Side-chain edits in a minibinder designed against Vibrio FliT

The target was the Vibrio flagellar protein FliT, or possibly one domain of it: MNQQELTKLLAFYQRALNERSVENIERSVNLLQKHLPAVDQTAEENLDVLAKLKQVHLEATLFIQNERDLVKAEMDSLGNNRARDFAYQKTQLSR

The starting design was an 88-residue minibinder: MSDENLSPEERIEKLDREEEELVEQLEKIVEEVKKSGKKSAIITLILLGILVIKQLILIMRGGSPESEKRLARLIKLTKELLEEIENQ

Co-folded model of the target and the binder:
């Protein structure tokens, strides 16, 4: 992956974050996992794009962590309301 | 790879083993950064964060005990690497 291709992936990832799209964030990180190991982090042409990628990635991580925490709180609430006395578990609450 | 004959359960196990192998490789790289310096750390930090995001997404979707353990290991590795970078 050259610097231009890495810059395009950065733009896609930034857009995925701006849209708060978990699906597109997942697509972005899967592409990054595949291609980042081949990127030369010592090449001066890559330093700026890698620094920007680090920043976008940190912001995306905070967003996904918050999303996980919201899902966990929802699941804990469902479990606390679980119907050991009632079969009222509502499958429509997740998703 | 030509693993198209695997059952869904076997595909999940294969993917889990592959992620665990990557975590082990990143652990070795973090140890090397601790010994040699930090000039090649930015890709390692981003890869650690990528795996954190993937484990978080897996956990959101029901996850497994392995995903939660792997997340904890990745967070520890990320903190260790960040501390090493800050000591310079």
């Amino acid at each position: 992956m050259n610097q231009q291709e890495l810059t395009k992936l950065l733009a896609f990832y930034q857009r995925a974050l701006n849209e708060r799209s978990v699906e597109n964030i997942e697509r972005s990180v899967n592409l990054l996992q595949k291609h980042l190991p081949a990127v030369d982090q010592t090449a001066e042409e890559n330093l700026d794009v890698l620094a920007k990628l680090k920043q976008v990635h940190l912001e995306a991580t905070l967003f996904i962590q918050n999303e996980r925490d919201l899902v966990k709180a929802e699941m804990d609430s469902l479990g606390n309301n679980r119907a050991r006395d009632f079969a009222y578990q509502k499958t429509q609450l997740s998703r | 790879m030509s693993d198209e004959n695997l059952s869904p359960e076997e595909r999940i196990e294969k993917l889990d083993r592959e992620e665990e192998e990557l975590v082990e490789q990143l652990e070795k790289i973090v140890e090397e950064v601790k010994k040699s310096g930090k000039k090649s750390a930015i890709i390692t930090l981003i890869l650690l964060g990528i795996l954190v995001i993937k484990q978080l997404i897996l956990i959101m979707r029901g996850g497994s005990p392995e995903s939660e353990k792997r997340l904890a290991r990745l967070i520890k590795l990320t903190k260790e690497l960040l501390e090493e970078i800050e000591n310079q």

The site was mostly helical. The binder's second helix lay along it, running from the target's loop residues Val39 and Gln41, past the nonpolar Leu36, Leu32 and Val29 and the ring of His57, to the charged Glu26, Glu67 and Arg68. Every structure and binding outcome described here was computed, and none was measured. Each variant was compared with the parent sequence, meaning the best design up to that point.

The predicted effect of S40L/I43F/L51Y/I53M on binding was strongly negative. No reliable pose emerged. In the parent sequence, Ile43 had rested on the target's Leu36, Val39 and Leu50, and Ile53 among its Ile25, Val29 and His57. Larger side chains may have crowded these spots, but no single edit could be blamed.

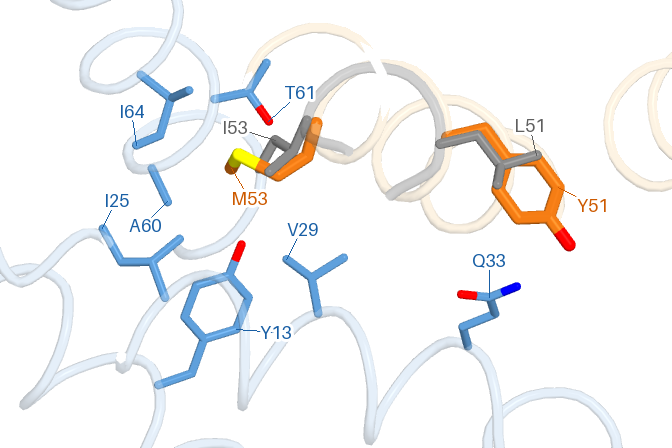
I53M and L51Y near the target's Ile25, Val29 and Gln33, with old side chains gray, new ones orange and target residues blue. Dashes in these pictures mark polar contacts in a single prediction; the text goes by what most predictions agree on, which may be fewer bonds.

M60I gave a binder likely on par with the parent sequence and was not kept. The shorter isoleucine retained the target's Glu67 and Arg68 but lost Val71, while binder Ile57 gained the target's Ile64, perhaps in compensation.

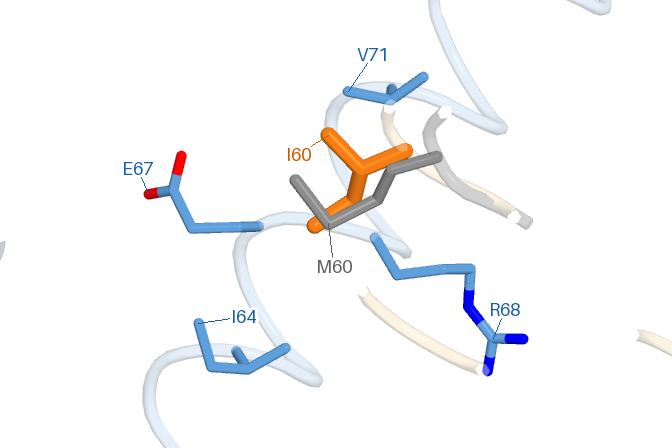
M60I beside the target's Glu67, Arg68 and Val71.

Predicted affinity after L22V/I43K/L47V/I53V stood below that of the parent sequence. The valines reached less far: Val22 withdrew from the target's Gln33, Val47 from Leu36 and Pro37, and Val53 from Ile25 and Ala60. Lys43 hydrogen-bonded to the target's backbone but left its Leu50, apparently a poor exchange for nonpolar packing.

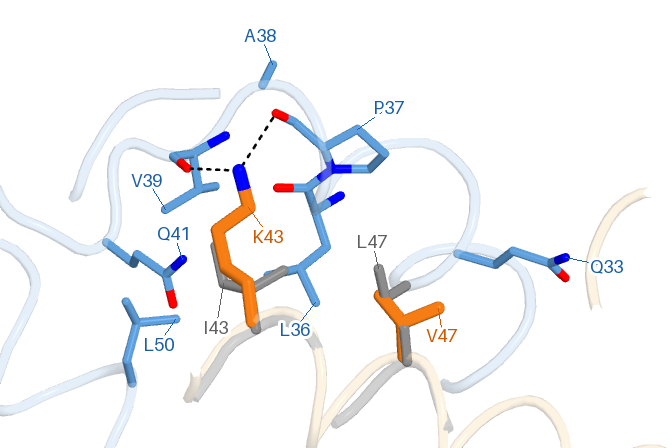
I43K and L47V by the target's Leu36, Pro37 and Val39.

With E21K/M60I/E66K/L74I, the modelled complex seemed more tightly bound, and this variant became the parent sequence. Only Ile60 touched the target steadily, again at Glu67 and Arg68. Since M60I alone had been neutral, the other edits probably contributed, perhaps through charge or folding, though the contacts did not show how.

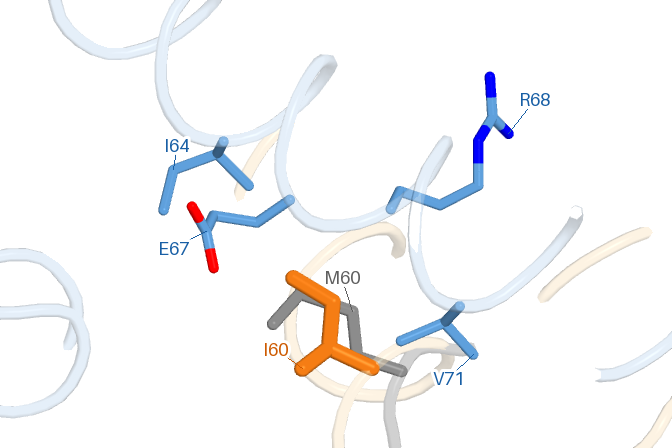
M60I with the target's Ile64, Glu67, Arg68 and Val71.

S40R/I50M/V52I/E68A had a negative computed effect on binding. Binder residue 40 traded its hydrogen bond with the target's Gln41 for one to the backbone of Pro37, and binder Leu22 lost the target's Gln33. Met50 kept the partners of Ile50, while Ile52 and Ala68 remained peripheral. Losing the bond to Gln41 was one possible cause.

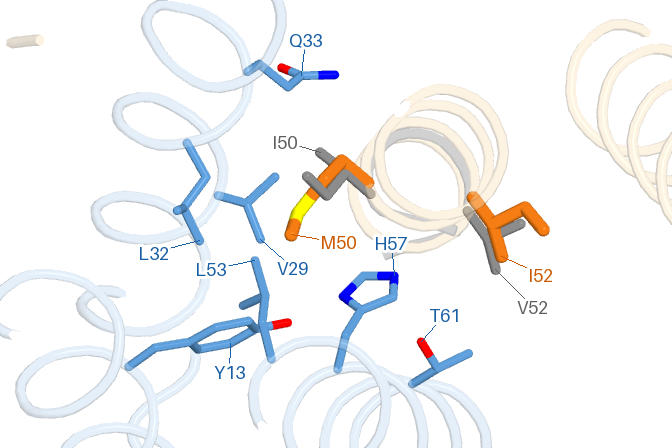
I50M and V52I near the target's Val29, Leu32, His57 and Thr61.

A41S produced a likely better binder and was carried forward. Where alanine had only grazed the target's Gln41, the serine hydrogen-bonded to it. Binder Gln25 and Lys54 also gained hydrogen bonds to the target's Gln33 and Asn30, respectively. A small hydroxyl suits an exposed amide, and it may have steadied this end of the interface.

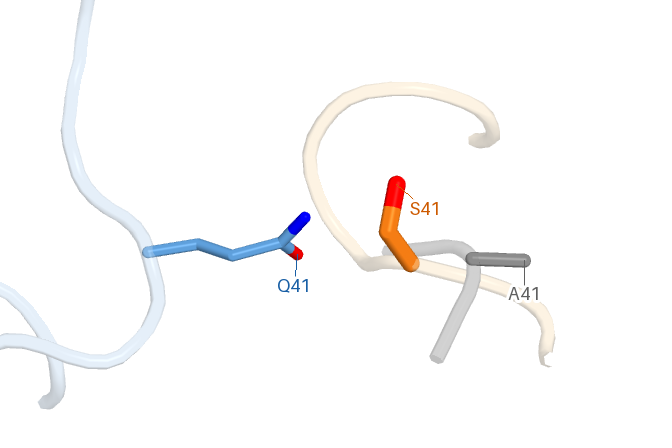
A41S next to the target's Gln41.

After I46M/I57W/R61H/L71E, expected affinity fell far below that of the parent sequence. The variant had no dependable pose. Ile46 had packed between the target's Leu36, Leu53 and His57, Ile57 had covered its Val22, and Arg61 had formed a salt bridge with its Glu26. Tryptophan's bulk or histidine's shorter reach and weaker charge could each have been costly.

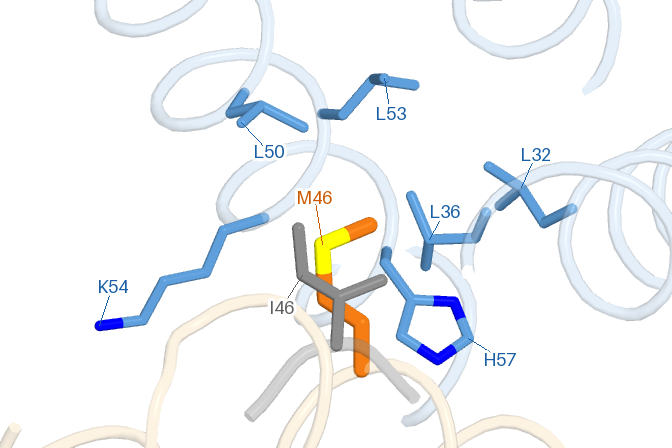
I46M among the target's Leu36, Leu53, Lys54 and His57.

With L51M, the predicted complex seemed much more loosely bound. Leucine and methionine alike only brushed the target's Gln33, so the contacts left the drop unexplained. Leu51 may instead have supported the binder's own fold.

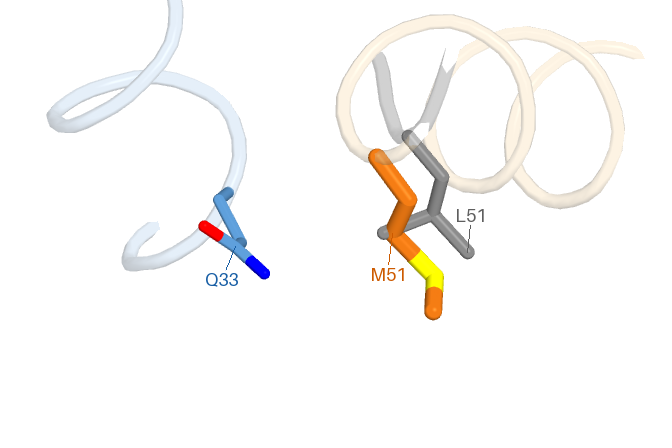
L51M near the target's Gln33.

The modelled effect of G49L/I53L/I57L/E68L was strongly negative. Leu49 kept the backbone hydrogen bond to the target's His57, but Leu53 traded Ala60 for Ile64 and Leu57 lost Val22. Binder Ile42 also left the target's Lys54. Leucine branches differently from isoleucine and is far larger than glycine, so the helix may have seated less well.

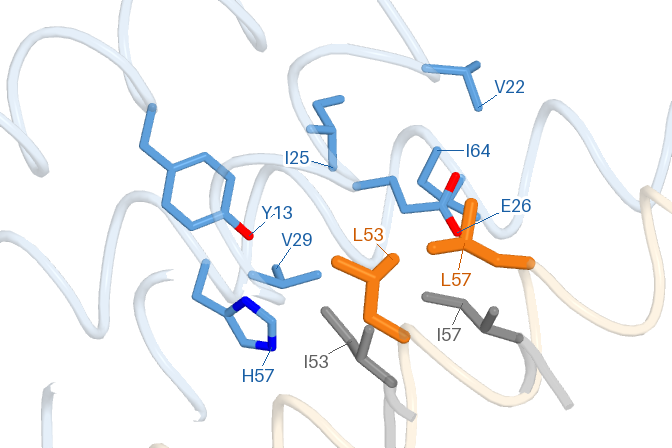
I53L and I57L facing the target's Val22, Val29, His57 and Ile64.

S41A/L47I/I50K/R61M yielded a likely far poorer binder. Its pose could not be placed with confidence. The edits removed the hydroxyl that bound the target's Gln41 and the charge that paired with its Glu26. They also put lysine where Ile50 had packed on the target's Val29 and Leu32, and burying a charge there would probably be expensive.

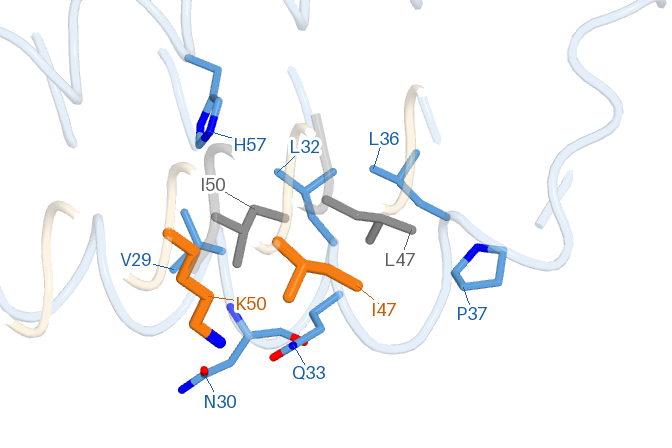
I50K and L47I by the target's Val29, Leu32 and Leu36, with the variant overlaid on the earlier design's pose.

Computed affinity after I43W/I46F/L56E/I60K stood below that of the parent sequence. Glu56 formed a salt bridge with the target's Arg68, and Phe46 kept the packing partners of Ile46. However, Trp43 held only Leu36, Lys60 lost Glu67, and binder Gly49 and Ile53 both lost their contact with the target's His57. The new charge pair apparently did not make up for these losses.

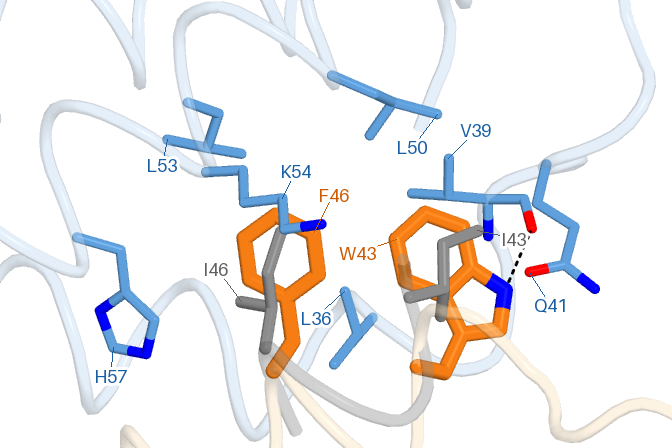
I46F and I43W against the target's Leu36, Leu53 and His57.

With I42T/L47F/L56W/I60G, the complex was predicted to be much more loosely bound. Thr42 and Trp56 kept their predecessors' partners, but Phe47 no longer packed on the target's Leu36 and Pro37, and Gly60 had no side chain to offer its Glu67 and Arg68. Binder Gly49 and Ile53 again lost the target's His57, suggesting a displaced helix.

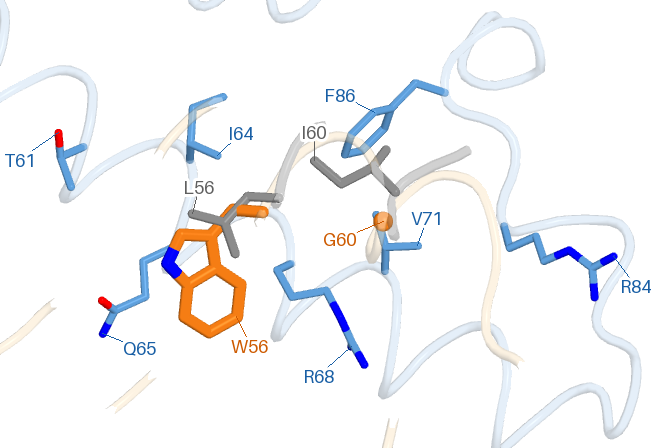
L56W and I60G near the target's Ile64, Gln65, Arg68 and Val71.

The predicted effect of T78Y was positive, and the edit entered the parent sequence. Threonine, in the binder's third helix, had made no steady target contact, and tyrosine only just reached the target's Leu58. Binder Ile53 also regained the target's Ile25, so the ring may have helped indirectly by settling the neighbouring helix.

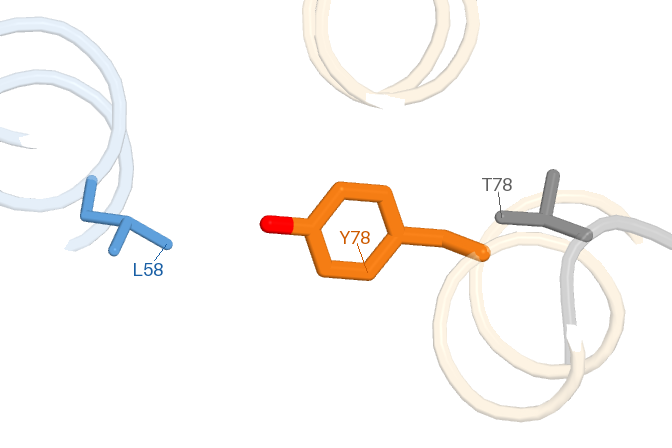
T78Y near the target's Leu58.

G62N gave what was likely a much poorer binder. Neither residue touched the target steadily. Despite some new packing elsewhere, binder Gln25, Leu45 and Ile53 lost the target's Gln33, Lys54 and Ile25, respectively. Glycine permits backbone angles that most residues resist, and the loop after the second helix may have depended on that freedom.

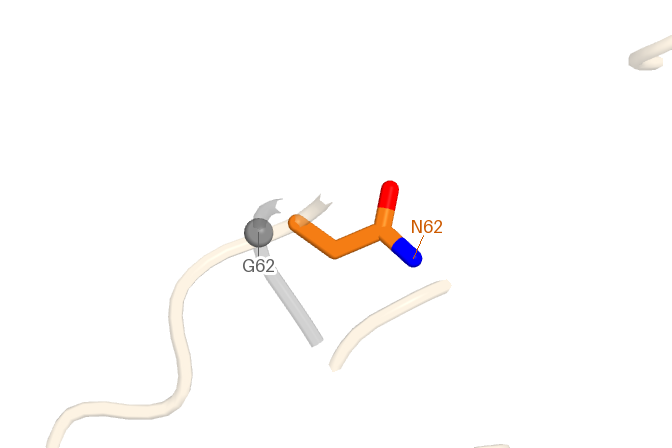
G62N, with no target residue close enough to draw.

Expected affinity after E31K was level with that of the parent sequence, which was retained. This position in the binder's first helix had no steady target contact with either charge, consistent with the neutral result.

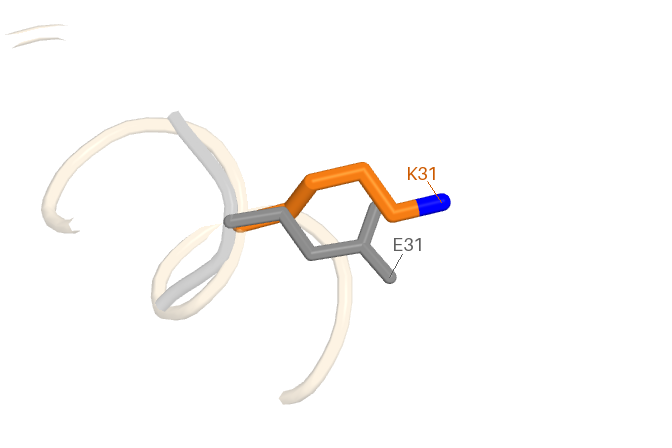
E31K, with no target residue nearby.

With I42F/I43K/E68M/Y78F, the modelled complex seemed far more loosely bound. Phe42 added the target's Ala51, but Lys43 again traded packing on Val39 and Leu50 for backbone hydrogen bonds. Met68 could not keep the salt bridge that binder Glu68 had by then formed with the target's Arg68, and Phe78 lost its light contact with Leu58. Any of these losses could have contributed.

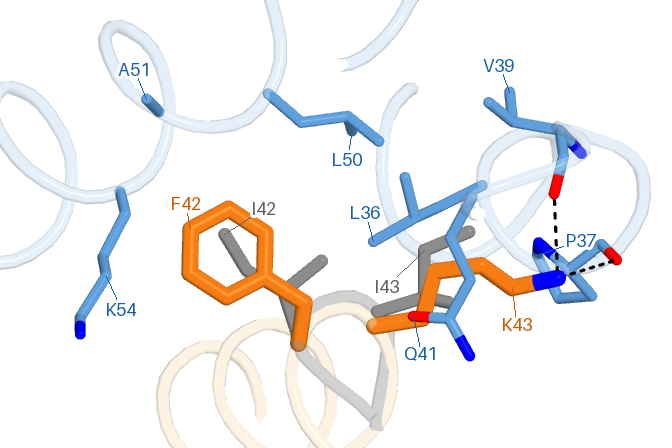
I43K and I42F by the target's Leu36, Val39, Leu50 and Lys54.

The computed effect of L26A was neutral, and it was not adopted. Neither side chain contacted the target steadily. Binder Leu45 and Ile53 lost the target's Lys54 and Ile25 at no evident cost, a caution against explaining the G62N or T78Y outcomes by those contacts alone.

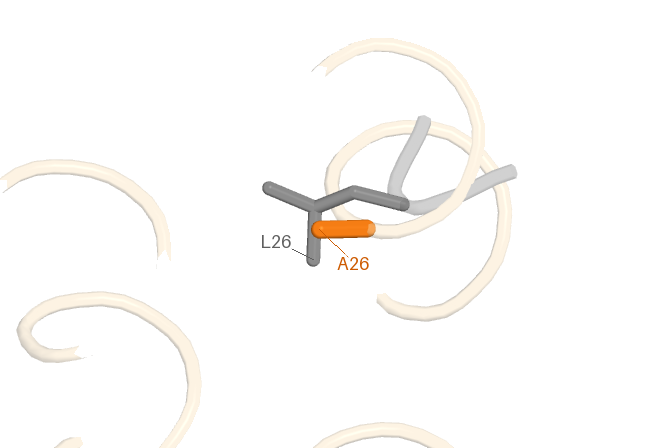
L26A, with no target residue in drawing range.

The best design overall carried E21K/A41S/M60I/E66K/L74I/T78Y and was predicted to bind far better than the starting design, through a confidently modelled interface: MSDENLSPEERIEKLDREEEKLVEQLEKIVEEVKKSGKKSSIITLILLGILVIKQLILIIRGGSPKSEKRLARIIKLYKELLEEIENQ

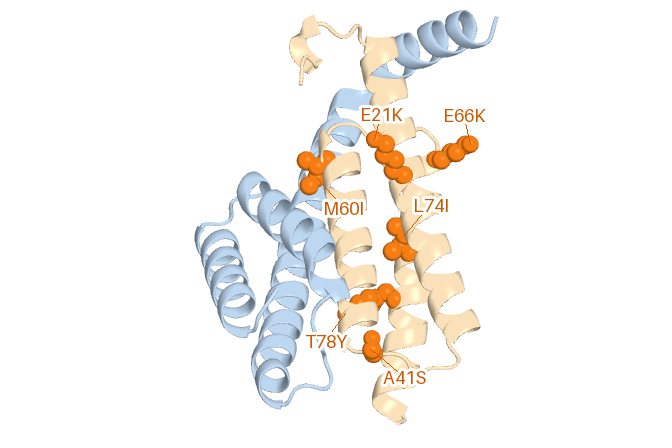
The final complex, with the target pale blue, the binder pale orange and side chains that differ from the start as orange spheres.

The predictions favored a helix presenting medium-sized aliphatic side chains. Binder Ile42, Ile43, Ile46 and Leu47 covered the target's Leu36, Leu50 and Leu53. Ile50, Ile53 and Ile57 covered its Val22, Ile25, Val29, Leu32 and His57, and Leu56, Ile59 and Ile60 lay against the stretch from its Ile64 to Arg68. Methionine served about equally at position 60. Around this core, the favored design paired binder Ser41 with the target's Gln41, Gln25 and Lys54 with its Gln33, Arg61 with its Glu26, and Glu68 with its Arg68. Single edits supported serine at 41 and tyrosine at 78.

The predictions argued against L51M and G62N, although neither position made a firm target contact. They also disfavored variants that put aromatic rings, charges or smaller residues into the aliphatic core, or that removed the flanking salt bridges, though those edits came in groups and their individual costs remained uncertain.